Side-chain swaps in a minibinder against a bacterial IPT/TIG domain

A protein surface that mixes positive and negative charges poses an awkward problem: a binder has to displace the water around those groups and offer suitable partners in return. The site here, on an IPT/TIG domain-containing protein from Rubrobacteraceae, mingled arginines and acidic side chains with a histidine and other aromatic rings.

Target sequence: MSRRRRRRGPGSAKGRNRGGPRRRILITSASPTGEVKGPGTTIQAFVEAMDGSYLSRHDIDVYLDGQDMRFSYGRSSGRLTCSTGSLSSGTHTVEVEAYTEDDNGNSKTGRKRWTFMIKK

Starting binder, a helical minibinder of 76 residues: SLLERLERLGSPSRARVVRFYKDLLRALRALARDSRDPEEKAFFKRQYAYYEPIREELADKDDELEAQARARRAAQ

Here is the predicted structure of the unmutated complex.
């Protein structure tokens, strides 16, 4: 690996980003991110590999307050949805993780954590 | 069939079955990655390829059943 003088690259991130941008899985358009009226909500995100390859649902985990959640995922759309059912009032934390490997065993990863608030 | 048996399970049990196959696929991928023997590596890759469509089919069926249950509750 050549050691070139950094000309303002992506910052100080190490490890997970060493394989370059094509080994990233982007998790975008995460919702909800604010107050939600009602007993529950639908968690949504867009989950896509930067290299353009498709992900499978078994490559993805969704956690709500640390609990493994059922979710739906469209391979061609990249859309993730997760119905929560009834939740307690207050702040809830969502974490989405994605991991897979290419045919050579190179990892592709992404993770996003965010919060929303249930107001009753 | 496996799909018919899945249909007869309650929602928590279906979730456990679908999760079991997800964990199996992840284990097989890790075993294939960590194997140094080409024959072992090929074996684990074949097992992964065998179970992957089965897991996807089960997860799709579970989604259908969950959506049906949601629709029935909303109609009440």
């Amino acid at each position: 690996m050549s050691r070139r003088r950094r000309r303002r690259g992506p910052g100080s991130a190490k490890g997970r980003n060493r394989g370059g941008p094509r080994r990233r899985i982007l998790i975008t358009s995460a919702s909800p991110t604010g107050e939600v009226k009602g007993p529950g909500t639908t968690i949504q995100a867009f989950v896509e590999a930067m290299d353009g390859s498709y992900l499978s649902r078994h490559d993805i985990d969704v956690y709500l307050d640390g609990q493994d959640m059922r979710f739906s995922y469209g391979r061609s759309s990249g859309r993730l949805t997760c119905s929560t059912g009834s939740l307690s009032s207050g702040t809830h934390t969502v974490e989405v993780e994605a991991y897979t490997e290419d045919d050579n065993g190179n990892s592709k990863t992404g993770r996003k954590r965010w919060t929303f608030m249930i107001k009753k | 069939s496996l799909l018919e048996r899945l249909e007869r399970l309650g929602s928590p049990s279906r979730a456990r079955v679908v999760r079991f196959y997800k964990d199996l696929l992840r284990a097989l991928r890790a075993l294939a990655r960590d194997s140094r023997d080409p024959e072992e590596k090929a074996f684990f890759k074949r097992q992964y390829a065998y179970y992957e469509p089965i897991r996807e089919e089960l997860a799709d069926k579970d989604d259908e059943l969950e959506a049906q249950a949601r629709a029935r509750r909303a109609a009440q």

The binder presented its second and third helices to the site. Helix 2 ran past target R70, D68, D61, H58, D59 and E101, while helix 3 faced target R57, H58 and R70. Each variant carried one swap and was compared with the parent, the best design up to that point. All structures were modeled, so every binding effect below is a prediction rather than a measurement.

1. A15E put an acid on helix 2, where the alanine had only grazed target R70. The predicted effect was negative. The variant could not be placed on the target with confidence, so no contacts were available to explain why an opposite charge near the arginine did not help.

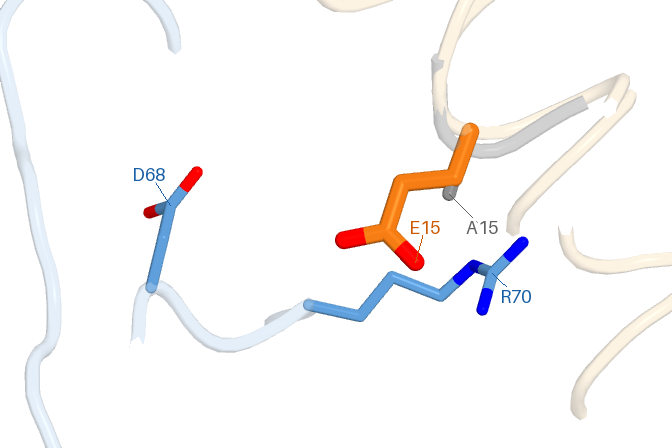
A15E laid onto the parent's pose near target D68 and R70, with the old side chain gray, the new one orange and target residues blue. Dashes in these pictures mark polar contacts in a single prediction; some don't hold up in repeat predictions, and the text doesn't count them.

2. R29K exchanged one base for another on helix 2. The arginine had formed a salt bridge with target D59, hydrogen-bonded to target T100 and rested against target E101. This swap had a negative predicted effect, and no reliable pose emerged. Lysine kept the charge, but this parent may have depended on arginine's broad guanidinium group, which can engage several neighbors at once.

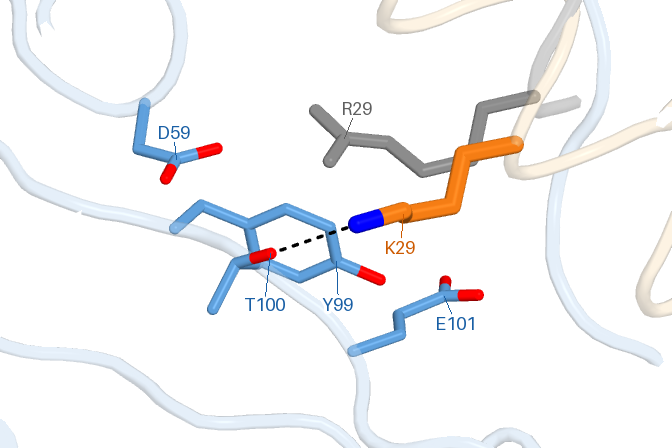
R29K beside target D59, Y99, T100 and E101.

3. K22M replaced a helix 2 lysine that lay against target H58, hydrogen-bonded to the backbone of target I60 and paired with target D61. The predicted effect was negative, with the binder's placement left uncertain. Methionine resembles lysine's hydrocarbon stem but lacks its charged tip, which suggested that the tip's polar contacts mattered.

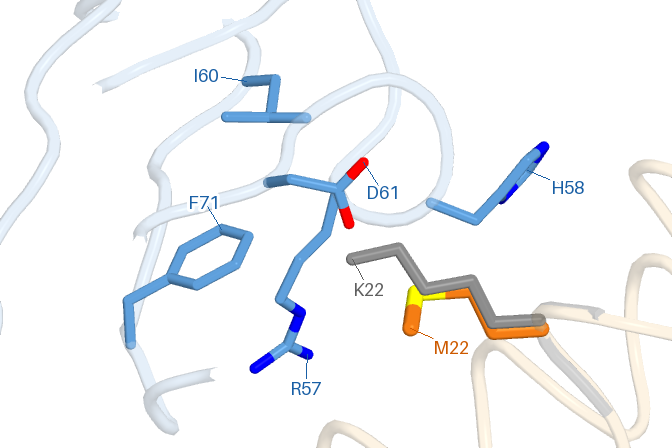
K22M laid onto the parent's pose, with target R57, H58, I60, D61 and F71.

4. A59L enlarged a helix 3 alanine that had scarcely reached target R57. The predicted effect was strongly positive, and the variant became the parent. Leucine packed against target R57, while binder E56 gained contacts with target R57 and H58. Binder R55 took over from binder Y48 in hydrogen-bonding to that histidine and no longer sat close to the like-charged target R57. Arginine has a nonpolar stem, and covering it probably helped seat the helix.

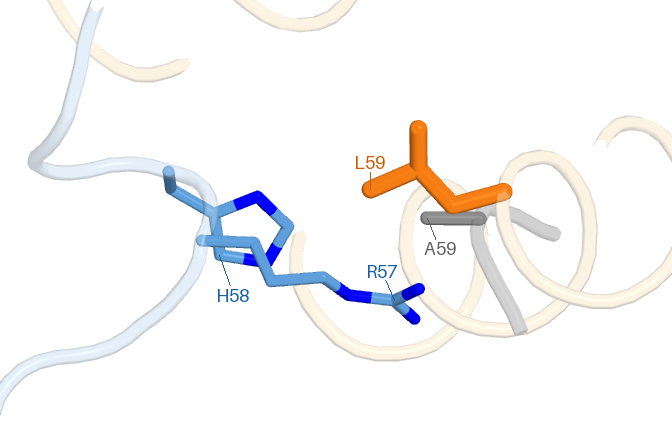
A59L next to target R57 and H58.

5. A15D placed a shorter acid at the alanine that lightly brushed target R70. Here the predicted effect was strongly negative, and no dependable pose was found. Since both acids had fared poorly, the position may have lacked room, or a negative charge may have been unwelcome near target D68.

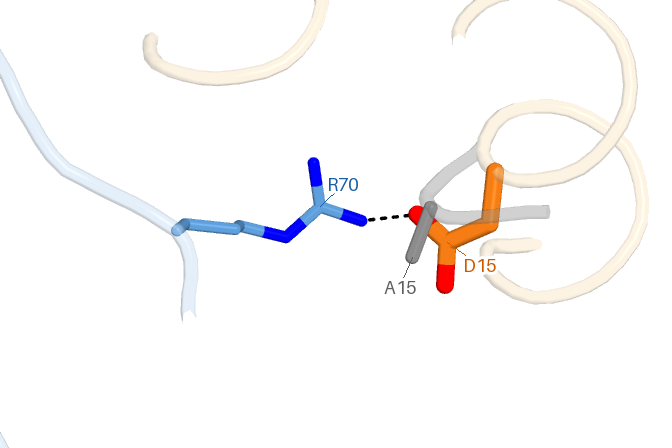
A15D near target R70.

6. D63L substituted a hydrocarbon side chain for a helix 3 aspartate that had formed a salt bridge with target R57. The predicted effect was positive, and the swap was carried forward with A59L. Leucine settled against target R70 and F71, and binder R26 picked up a hydrogen bond to the backbone of target H58. Nonpolar packing was probably worth more than the lost charge pair, particularly as binder D60 already offered target R57 a partner.

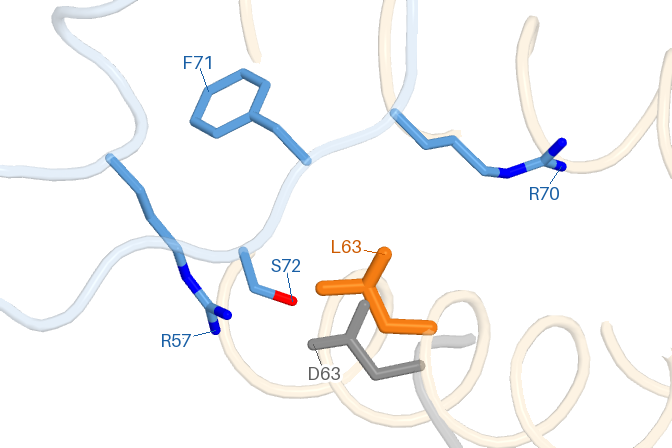
D63L among target R57, R70, F71 and S72.

7. R29K was made again, now in the parent with both new leucines, where the arginine still met target D59, T100 and E101. The predicted effect was about neutral, and the parent was kept. Lysine only skimmed target D59 and T100, and binder R26 lost its bond to the target H58 backbone. Better packing elsewhere may have made this parent more tolerant, an example of how a swap's effect can depend on its background.

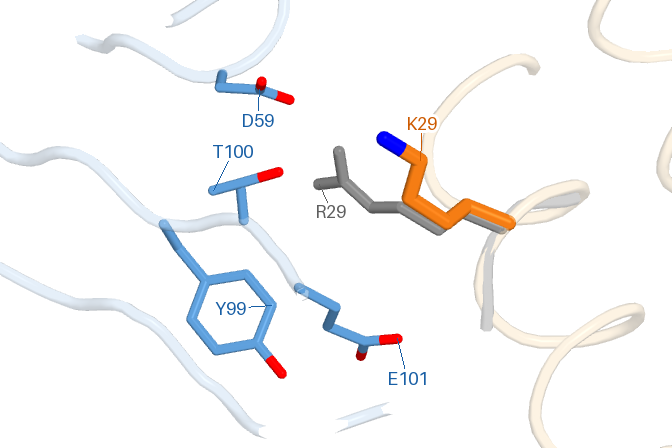
R29K with target D59, Y99, T100 and E101.

8. L25Q introduced a polar amide at a helix 2 leucine that rested on target H58. A strongly negative predicted effect followed. Glutamine still lay against the histidine, and binder Y48 gained a hydrogen bond to it, but binder E52 and E56 lost their contacts with it. The leucine probably provided a nonpolar wall that organized both helices around the ring.

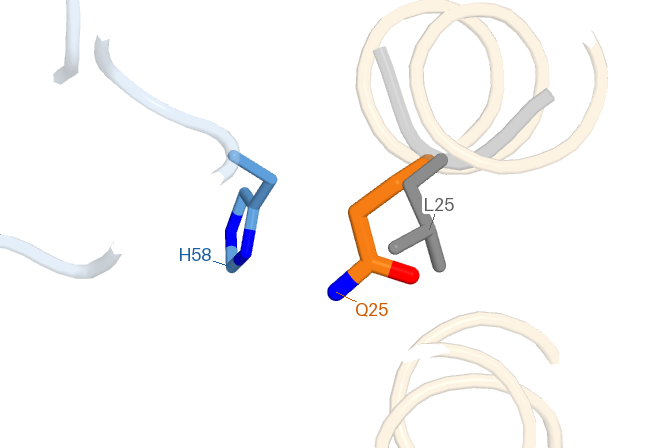
L25Q beside target H58.

9. R14M removed the charge from a helix 2 arginine that sat near the similarly charged target R70. Its predicted effect was strongly negative. Methionine made no lasting target contact, binder S11 lost its backbone hydrogen bond with target R70, and binder K22 and R26 lost contacts with target H58. Despite the apparent repulsion, the arginine may have helped position helix 2, although its own contacts did not show how.

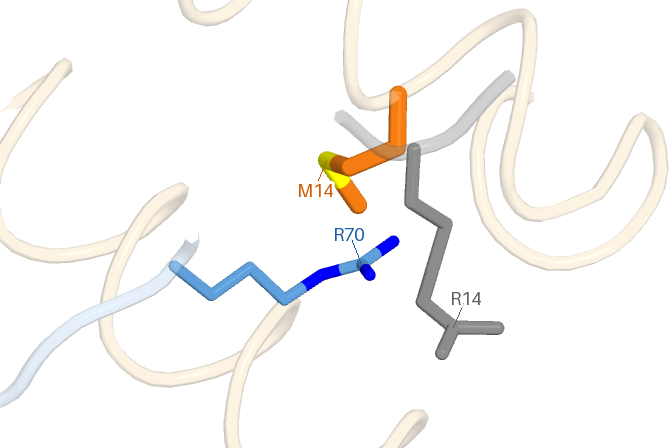
R14M near target R70.

10. L63R put a long, basic side chain where leucine had nestled against target R70 and F71. The predicted effect proved strongly negative. The new arginine lay close to target R57, and binder R26 lost its bond to the target H58 backbone. Lost packing and added repulsion probably both contributed, consistent with leucine having outranked either charge here.

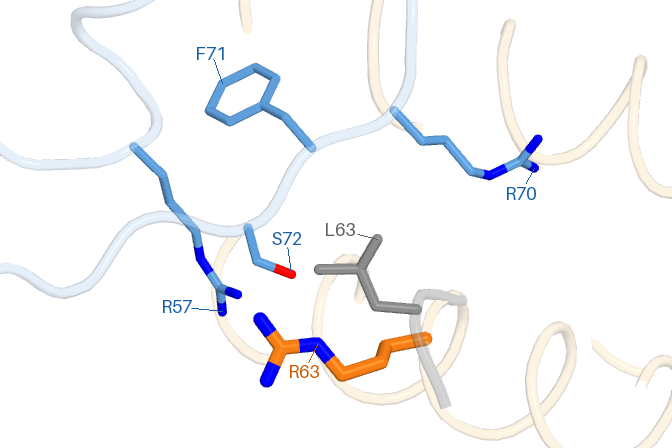
L63R among target R57, R70, F71 and S72.

11. R29E reversed the charge of the arginine that engaged target D59, T100 and E101. This gave a strongly negative predicted effect, with no trustworthy model of the complex. Glutamate would have faced acidic neighbors, so repulsion was the likely reason it cost more than lysine had.

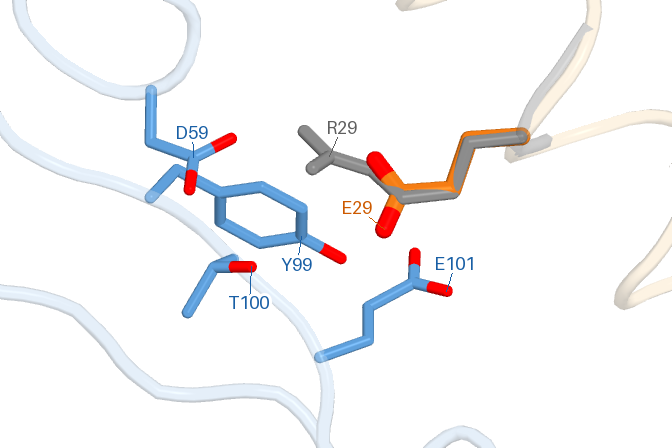
R29E laid onto the parent's pose, with target D59, Y99, T100 and E101.

12. E66I placed a branched, nonpolar residue on helix 3, where glutamate had both leaned on target R70 and formed a salt bridge with it. The predicted effect was strongly negative, and the pose was unresolved. This charge pair was apparently harder to spare than the one at binder position 63, though isoleucine's branching near the backbone may also have suited the helix less well.

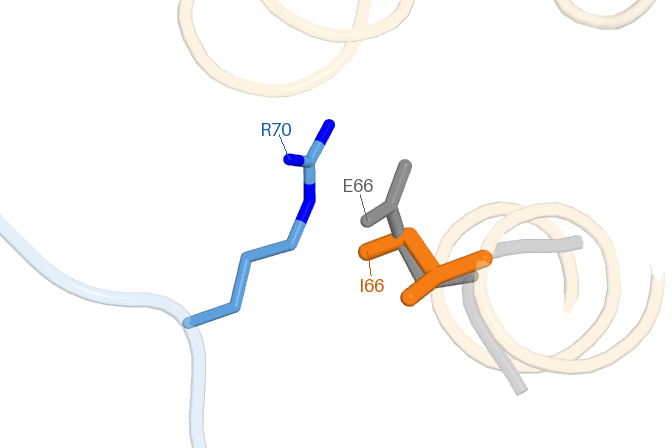
E66I laid onto the parent's pose beside target R70.

13. R55S shortened a helix 3 arginine that had packed against target H58 and hydrogen-bonded to it. The predicted effect was positive, so serine joined the two leucines in the parent. It kept both kinds of contact, while binder E52 lost its packing with target H58, binder E56 its hydrogen bond to that residue, and binder L63 its packing with target R70. These contacts did not explain the gain. Possibly serine did the same job without the cost of immobilizing a long, flexible chain.

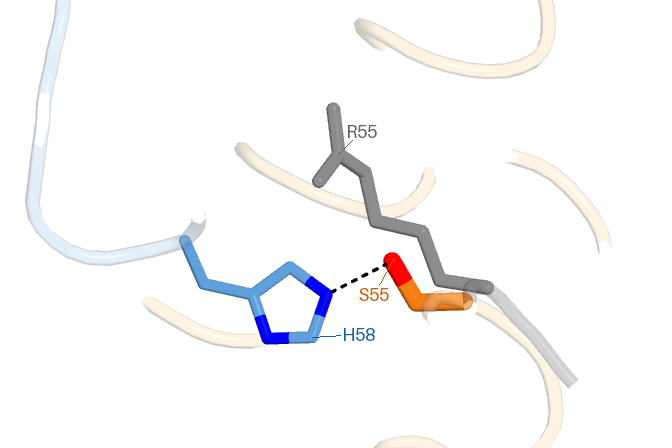
R55S next to target H58.

14. K22S shortened the lysine that touched target H58, the target I60 backbone and target D61. The predicted effect came out strongly negative, and the binder had no convincing placement. Serine can donate a hydrogen bond, but it presumably lacked both the reach and the charge needed here.

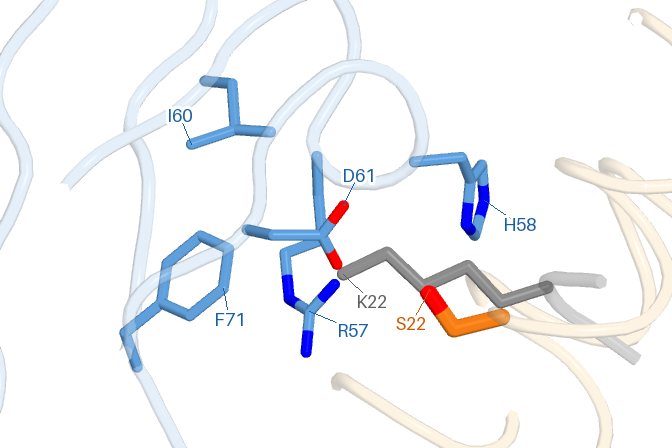
K22S with target R57, H58, I60, D61 and F71.

15. R29V set a small, nonpolar residue in place of the arginine spanning target D59, T100 and E101. The predicted effect was negative. Valine retained packing against target E101 but made neither the salt bridge nor the hydrogen bond. Losing attraction without adding repulsion would account for a milder penalty than glutamate's.

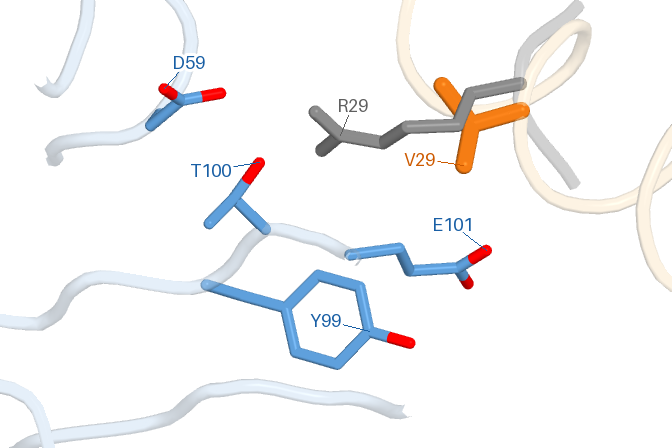
R29V beside target D59, Y99, T100 and E101.

16. R19K changed the basic group of a helix 2 residue that formed salt bridges with target D61 and D68. The swap's predicted effect was negative. Lysine made only glancing contact with target D68, suggesting that arginine's extra length and forked tip were needed to span the two acids.

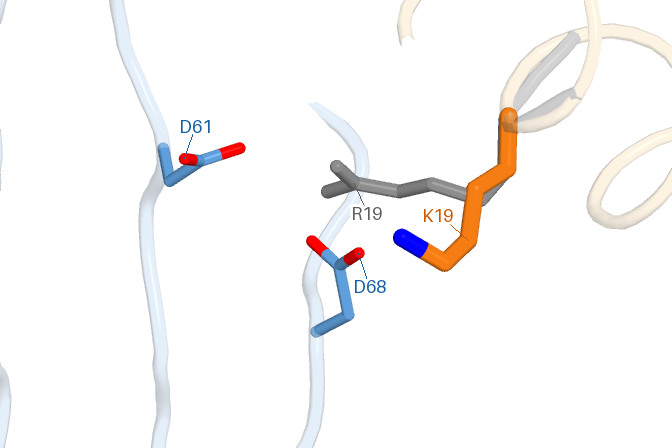
R19K near target D61 and D68.

17. K22F brought an aromatic ring to the position where lysine lay along target H58 and bonded to target D61 and the target I60 backbone. The predicted effect was strongly negative. Phenylalanine packed against target R57 and H58 but made neither polar contact. Around the histidine, binder Y48 and E52 gained contacts while binder S55 and E56 lost them. As with methionine and serine, the missing ammonium group was the likely problem, perhaps compounded here by bulk.

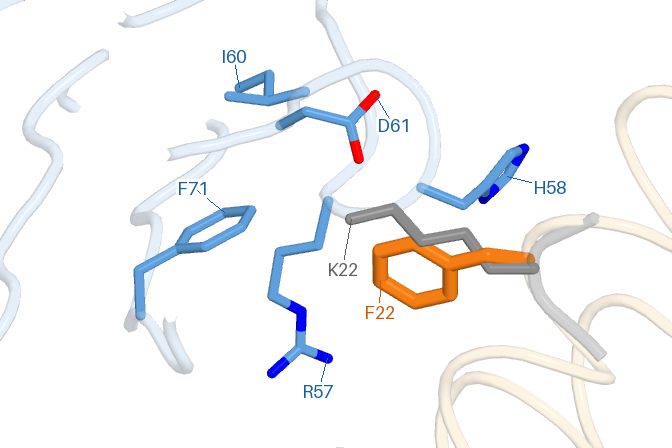
K22F among target R57, H58, I60, D61 and F71.

18. R70K altered the binder's own R70, a helix 3 residue in marginal contact with target S83. The predicted effect was essentially neutral, and the parent stayed. Lysine formed a hydrogen bond to target S83, but at the edge of an interface such a bond probably did little more than replace one with water.

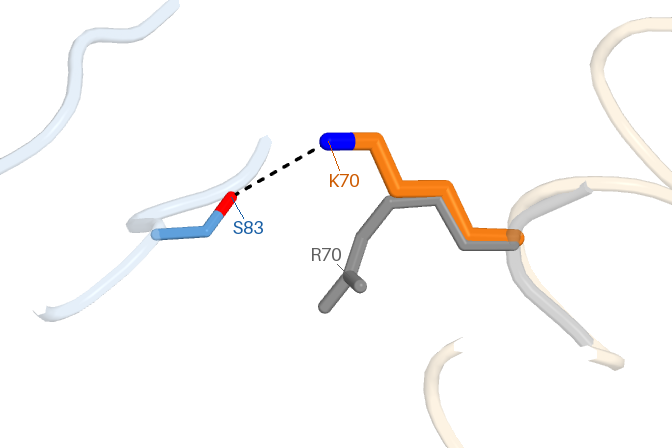
Binder swap R70K beside target S83.

The best design overall carried R55S, A59L and D63L. It ranked far above the start in predicted binding, and its interface was modeled with confidence.

Final sequence: SLLERLERLGSPSRARVVRFYKDLLRALRALARDSRDPEEKAFFKRQYAYYEPISEELLDKDLELEAQARARRAAQ

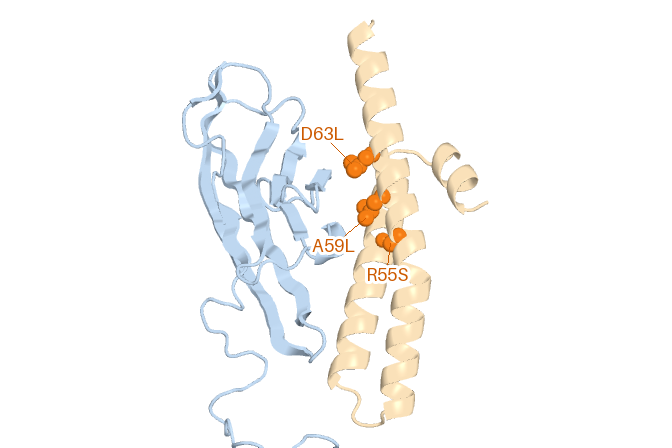
The whole final complex, with the target pale blue, the binder pale orange and the side chains that differ from the start as orange spheres.

On binder helix 2, the predictions favored long, basic side chains facing the target's acids. Binder R19 spanned target D61 and D68, binder K22 reached target D61 and the I60 backbone, and binder R29 met target D59, T100 and E101. Lysine stood in at position 29 in only one parent and fell short at 19. Nonpolar binder L25 was preferred beside target H58, and binder R14 was worth keeping for less obvious reasons. Binder S11, R26 and R33 also made contacts but were never varied.

On binder helix 3, the predictions favored leucine at 59 against target R57, leucine at 63 against target F71, a small polar serine at 55 beside target H58, and glutamate at 66 paired with target R70. The untested binder acids E56, D60 and D62 also paired with the target's arginines. The choices to avoid in the binder, by these predictions, were acids at 15 or 29, valine at 29, methionine at 14, uncharged residues at 22, glutamine at 25, arginine at 63 and isoleucine at 66.